Biochemist: The target is the Streptomyces HTH-type transcriptional repressor Sco4008 C-terminal domain-containing protein.

Target sequence: MIDRVLDVGAETVPFDAEDIPGVAGQIFDNLIAHPDLMRLLSWKLLERPGATDQEVATYTAKTTAVAAAQEQGRVEPELGPEDLVAFVLALTQAWFSLTGGMSPTSGSDPWSTRRLARHRDAVVDAVRQITTPHR

Starting minibinder: MTRAERREKARQYREILANDNDFDPELIDEMRRAARALENGAPNLGEPLRRFLRAATDEVAKYV

This is the structural model for those sequences.
Amino acid sequence: MIDRVLDVGAETVPFDAEDIPGVAGQIFDNLIAHPDLMRLLSWKLLERPGATDQEVATYTAKTTAVAAAQEQGRVEPELGPEDLVAFVLALTQAWFSLTGGMSPTSGSDPWSTRRLARHRDAVVDAVRQITTPHR
Amino acid sequence: MTRAERREKARQYREILANDNDFDPELIDEMRRAARALENGAPNLGEPLRRFLRAATDEVAKYV
Repeated sequence: MIDRVLDVGAETVPFDAEDIPGVAGQIFDNLIAHPDLMRLLSWKLLERPGATDQEVATYTAKTTAVAAAQEQGRVEPELGPEDLVAFVLALTQAWFSLTGGMSPTSGSDPWSTRRLARHRDAVVDAVRQITTPHR
Repeated sequence: MTRAERREKARQYREILANDNDFDPELIDEMRRAARALENGAPNLGEPLRRFLRAATDEVAKYV
């Protein structure tokens, strides 16, 4: 009931271990839709304020879901769940750290809708490669 | 931190505060306090900046 009423919010991105590539796409979309979030992330990274209880709980929920899916053979088990989650999150954020912020570049706009869509597809594909079991 | 560095950091905080981000009110309050501390040249910036960064960490966790 509450989910139907709050279906518009970005209160917490659900971490669906049945579709980790899809989760990565959703996280990337959230970062694009809220450009000031990346500025907050950057300051957090530089200042390293220590983990909050909410941050720990959110990370633990992700690693627990990954670990359960790995045990069931639905997610690649070679990487530990903490490393897998860390790599997925890093992939969703990499574009922001590499393109130098808000300045335009000559010849190609890294922030154009088309370039962002291509990058999003690359993130989803990379996450699929590291999460798909190698049988 | 130099006076110029404090003023630039406060300016960046004020820029975000002026945007319509719909952030948690606690984050907005802590960000305002941190900006004010930077602008006023407070001798101990550790506590207001720490509180701001912890609130920012919780806000980011909603989207990541």

Structural biologist: Every structure and binding outcome here comes from computation rather than experiment.

Biochemist: How is predicted binding affected by the binder mutations V60T and V64E together?

Structural biologist: Negatively. V60, in helix 3, rests against the target's L41, and the terminal V64 against L89. The variant sits differently, with T60 on the target's W43 and E64 just grazing it. Making two hydrophobic contacts polar probably costs the original fit, though neither mutation can be blamed individually.

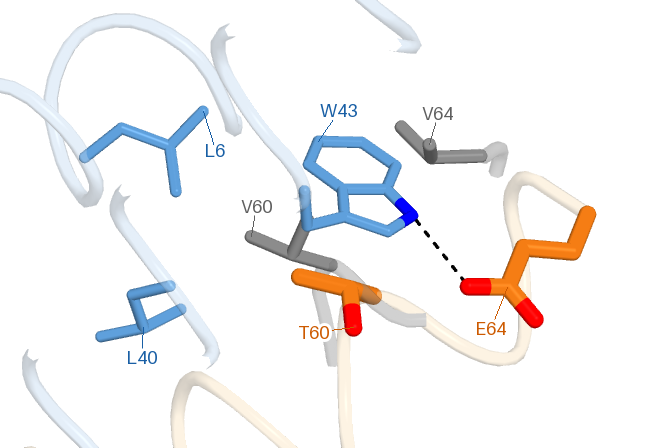
V60T and V64E near target L6, L40 and W43, with the old binder laid onto the new pose, old side chains gray, new ones orange and target residues blue. Dashes in these pictures mark polar contacts in a single prediction; the description keeps to bonds found in a majority of the models.

Biochemist: Does E15W make the starting design a weaker binder?

Structural biologist: Yes, it is predicted to be much weaker. E15, in helix 1, forms a salt bridge with the target's R39. Tryptophan replaces that charge with a bulky ring, and no reliable binding arrangement emerges, suggesting the charge pair matters.

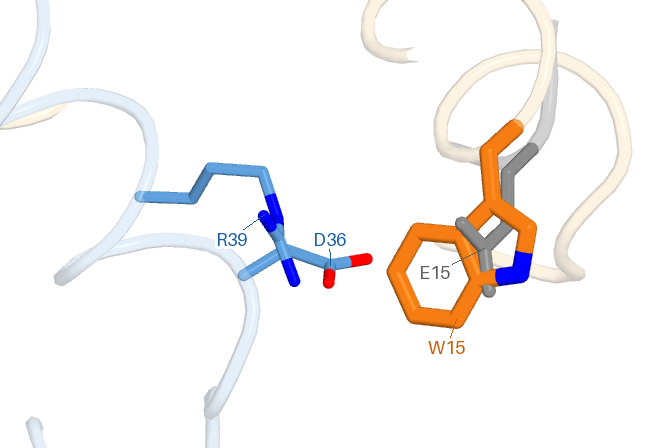
E15W beside target D36 and R39.

Biochemist: Where does I16V fall: stronger binder, weaker binder or no change?

Structural biologist: Stronger, as modelled, so it carries forward. Valine keeps this helix 1 position against the target's D36, R39 and W43. Meanwhile, the binder's M31 gains contact with W43 and Q12 loses it. A smaller side chain may let the binder settle more closely around that ring.

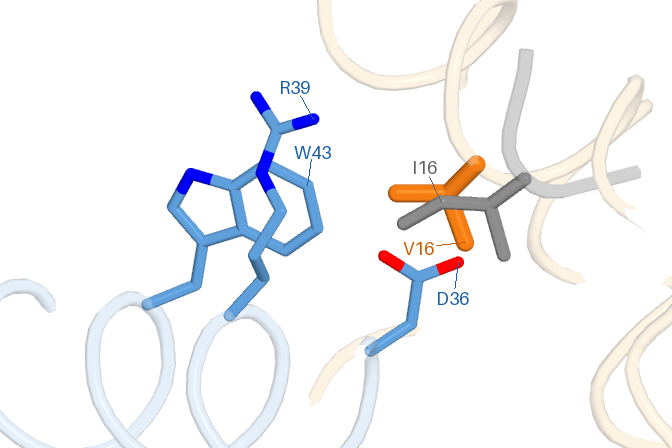
I16V with target D36, R39 and W43.

Biochemist: Does F23Y weaken or strengthen the grip of the best design so far?

Structural biologist: It weakens the predicted grip. The loop residue F23 lies against the target's D36 and L40. Tyrosine keeps L40 and hydrogen-bonds to the backbone of L37, but both it and the binder's N21 stop packing against D36. Accommodating the hydroxyl may shift the loop, outweighing the contacts gained.

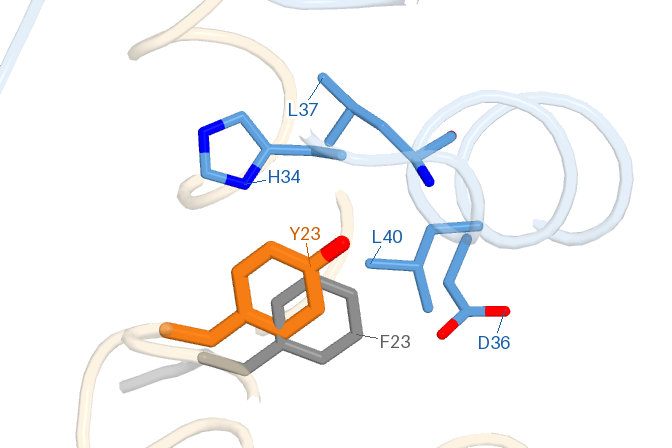
F23Y among target H34, D36, L37 and L40.

Biochemist: Does K62R improve binding, or is it a liability?

Structural biologist: Neither; it is computed to be neutral and isn't kept. The binder's K62, in helix 3, only brushes the target's E11, T12 and V13 loop. Arginine keeps the charge and those light contacts, additionally skimming Q54, while the binder's E59 settles against L40.

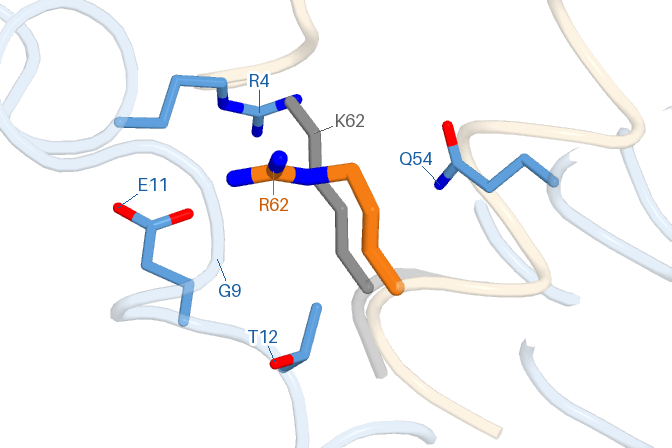
K62R with target R4, G9, E11, T12 and Q54.

Biochemist: Does the Y13D variant show enhanced affinity over the best design so far?

Structural biologist: No, predicted affinity is greatly diminished. Y13, in helix 1, lays its ring against the target's W43. Aspartate offers a short, charged side chain to that aromatic surface, which probably explains why the complex can no longer be placed with confidence.

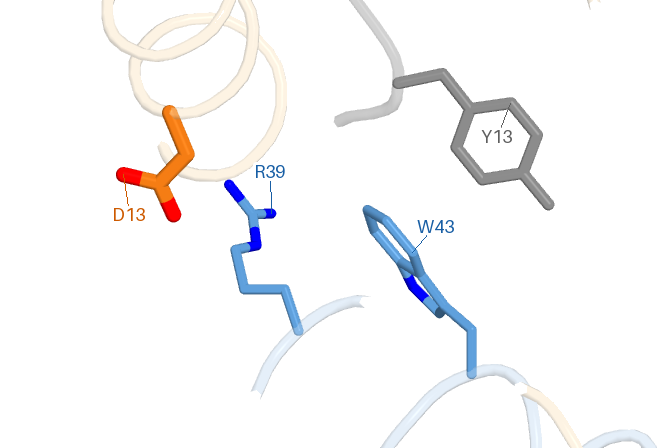
Y13D near target R39 and W43, with the variant laid onto the earlier design's pose.

Biochemist: How is binding affected by V16Y with R54L?

Structural biologist: Very negatively in the prediction, which finds no dependable pose. V16 fits among the target's D36, R39 and W43, while R54, in helix 3, touches T52. Tyrosine may overcrowd a site that favors valine over isoleucine, but the leucine could also contribute.

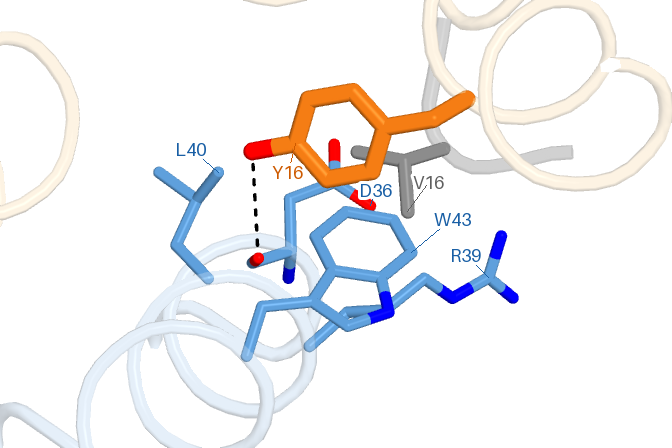
V16Y with target D36, R39, L40 and W43.

Biochemist: Does E59D make it a weaker binder?

Structural biologist: Yes, far weaker by prediction, with no convincing pose. The binder's E59, in helix 3, has only glancing contact with the target's L37 and L40, so the contacts don't explain this. Aspartate keeps the charge but is shorter and less suited to helices, which might matter.

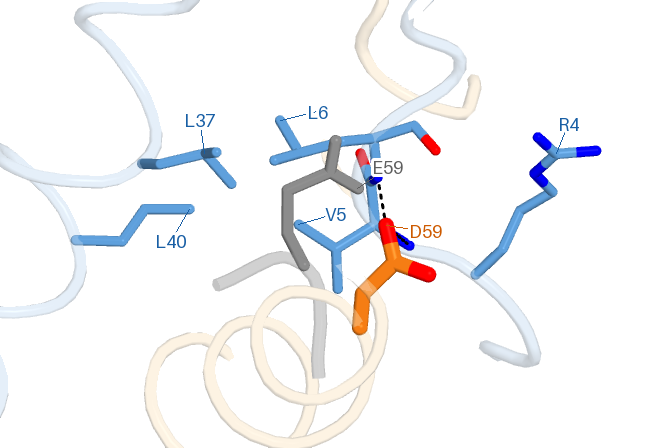
E59D with target R4, V5, L6, L37 and L40.

Biochemist: Is E15R with N19D stronger, weaker or unchanged?

Structural biologist: Weaker, as computed. E15 pairs with the target's R39, and the loop residue N19 hydrogen-bonds to the target's D36. The variant puts arginine beside arginine and aspartate beside aspartate. Repulsion is the likely cost, though its division between the two sites is unknown.

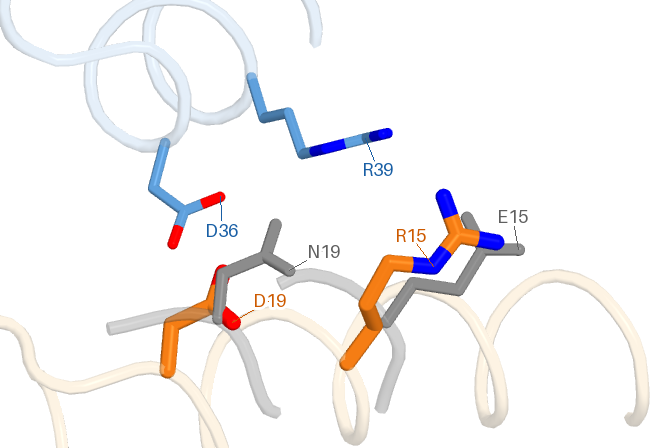
N19D and E15R with target D36 and R39.

Biochemist: Does D58N weaken or strengthen the grip?

Structural biologist: Neither; the modelled grip is essentially unchanged, so D58 stays. In helix 3, both residues hydrogen-bond to the target's T52 and lean on T52 and Q54, suggesting the charge is dispensable. A backbone hydrogen bond between binder K62 and target V13 appears without evident benefit.

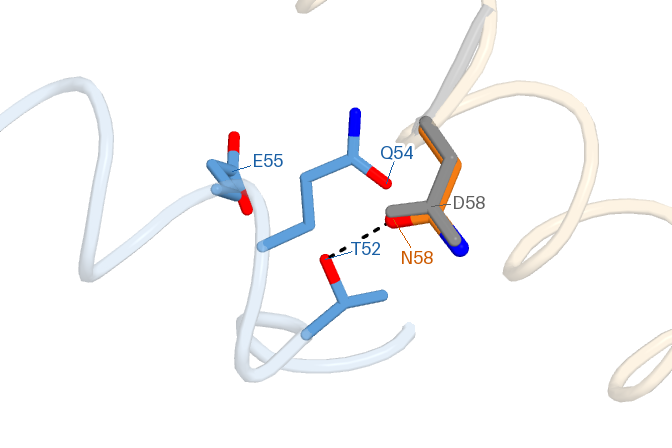
D58N with target T52, Q54 and E55.

Biochemist: Does R54D with V64Q improve binding, or is the pair a liability?

Structural biologist: It improves predicted binding, and both mutations join I16V. D54 keeps the contact with the target's T52 and adds a salt bridge to R48, which arginine cannot make. Q64 gives up valine's contact with the target's I27 but retains L89, adding a hydrogen bond to target Y59 and one involving backbone with target K62. The binder's Q12 also returns to W43. Either mutation, or both, could supply the gain.

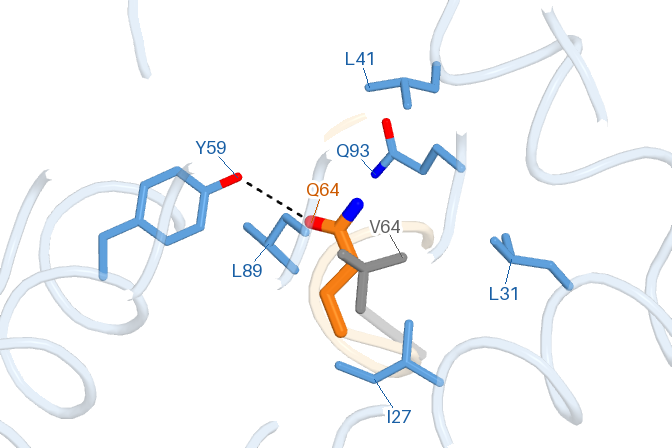
V64Q with target I27, L31, L41, Y59, L89 and Q93.

Biochemist: Does D29V enhance affinity over this new best design?

Structural biologist: No, computed affinity is comparable, and the mutation is dropped. Position 29, in the binder's helix 2, makes no lasting target contact as either aspartate or valine, so its chemistry probably matters little to the interface.

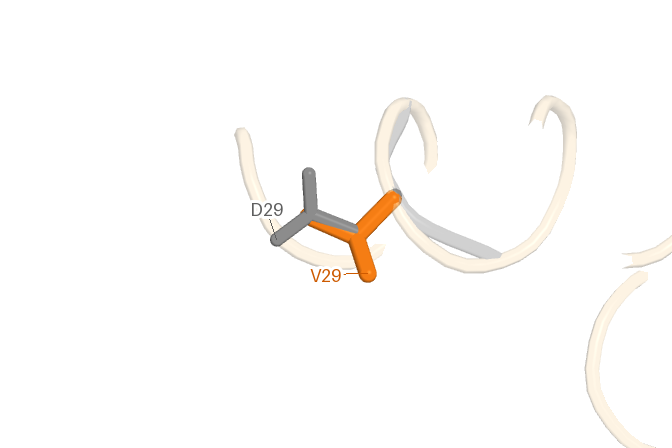
D29V, with no target residue close enough to be drawn.

Biochemist: How is binding affected by K9N?

Structural biologist: Negatively, according to the prediction. K9, in helix 1, forms a salt bridge with the target's E47. Asparagine is shorter and uncharged, and holds no stable contact there. The binder's F23 also slips off the target's L37, but the lost charge pair is the simplest explanation.

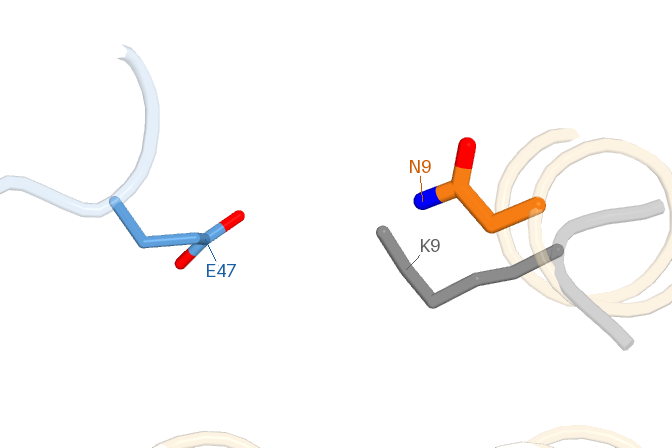
K9N with target E47.

Biochemist: Does K9R with L53D make it a weaker binder?

Structural biologist: Yes, much weaker as modelled. R9 preserves the salt bridge to the target's E47. L53, in helix 3, covers the target's W43, E47 and R48, whereas D53 touches E47 and P49, leaving W43 and bringing like charges together. The binder's Q12 also loses W43, and N21 loses D36. L53D looks the likelier cause, though it isn't tested alone.

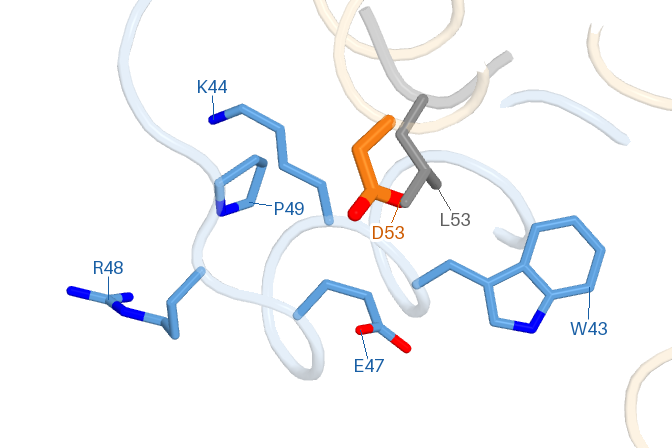
L53D with target W43, K44, E47, R48 and P49.

Biochemist: With D54 and Q64 now present, is D58N stronger, weaker or unchanged?

Structural biologist: Again no predicted change, and D58 stays. Asparagine preserves the hydrogen bond to the target's T52 and the contact with Q54, adding some packing against T52. Hydrogen bonding seems to be enough here in either background.

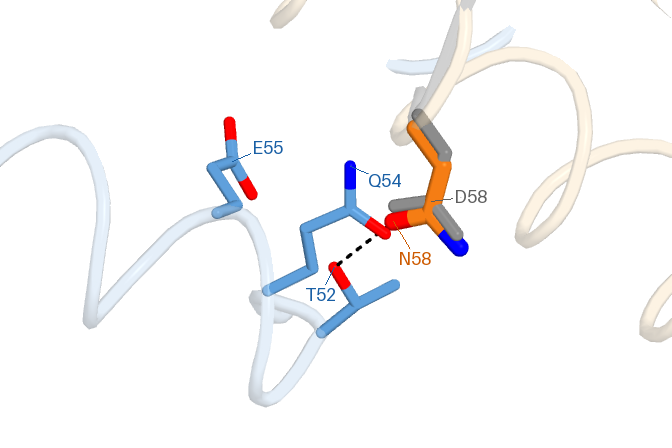
D58N with target T52, Q54 and E55.

Biochemist: Does F23I with K62V weaken or strengthen the grip?

Structural biologist: It sharply weakens the predicted grip, leaving no trustworthy pose. F23 spans the target's D36, L37 and L40, while the binder's K62 just skims E11 and V13. Branched isoleucine may fail to replace the flat ring, but valine also removes a charge and suits a helix less well, so the cause remains open.

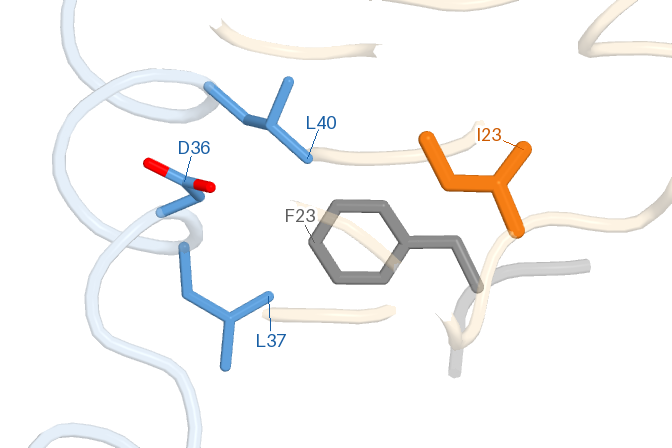
F23I near target D36, L37 and L40, with the variant laid onto the earlier design's pose.

Biochemist: Does T57G improve binding, or is it a liability?

Structural biologist: It improves modelled binding and is kept. T57, in helix 3, presses against the target's K44, T52 and E55; glycine hardly reaches K44 and E55. The backbone bond between binder K62 and target V13 returns, but it also appears in neutral variants, and the binder's D58 approaches the like-charged E55. The contacts don't readily explain the gain; perhaps removing the side chain relieves crowding.

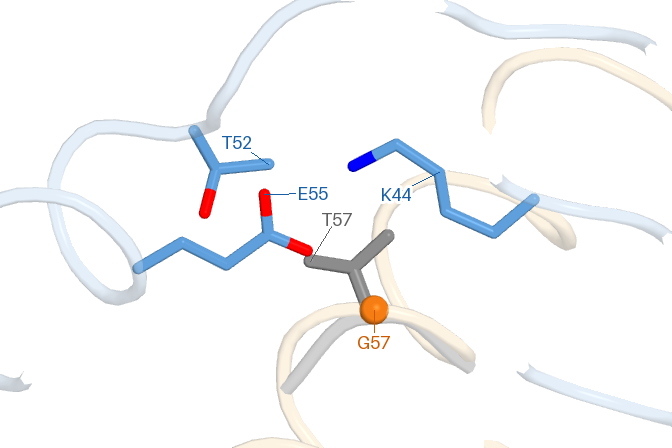
T57G with target K44, T52 and E55.

Biochemist: Which design is best overall?

Structural biologist: The one carrying I16V, R54D, T57G and V64Q. It is predicted to bind far better than the start, with a confidently modelled interface.

Final sequence: MTRAERREKARQYREVLANDNDFDPELIDEMRRAARALENGAPNLGEPLRRFLDAAGDEVAKYQ

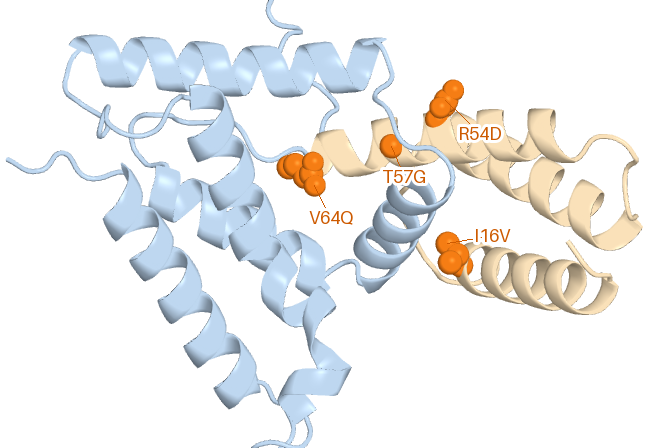
The whole final complex, with the target pale blue, the binder pale orange and side chains that differ from the start as orange spheres.

Biochemist: What does this target want from a binder?

Structural biologist: The predictions favor a largely hydrophobic cover over the target's W43, L40, L37 and L41. The binder's Y13, V16, M31, F52 and L53 gather around W43, with F23, A56, V60 and Y63 along the leucines, although several of these are never varied. Phenylalanine is preferred at 23, compact valine at 16 and glycine over threonine at 57.

Around that center, they favor complementary polar groups: binder K9 facing target E47, E15 facing R39, and N19 and N21 hydrogen-bonding to D36. D54 opposite the target's R48 and Q64 against L89 are favored as a pair. Position 58 accepts aspartate or asparagine, 62 accepts lysine or arginine, and 29 tolerates valine.

The predictions argue against aspartate at 13 or 59, tyrosine at 23 and removing the charge at 9 or 15. Combined mutations also suggest avoiding bulk at 16, an acid at 53, and like charges facing the target's R39 and D36.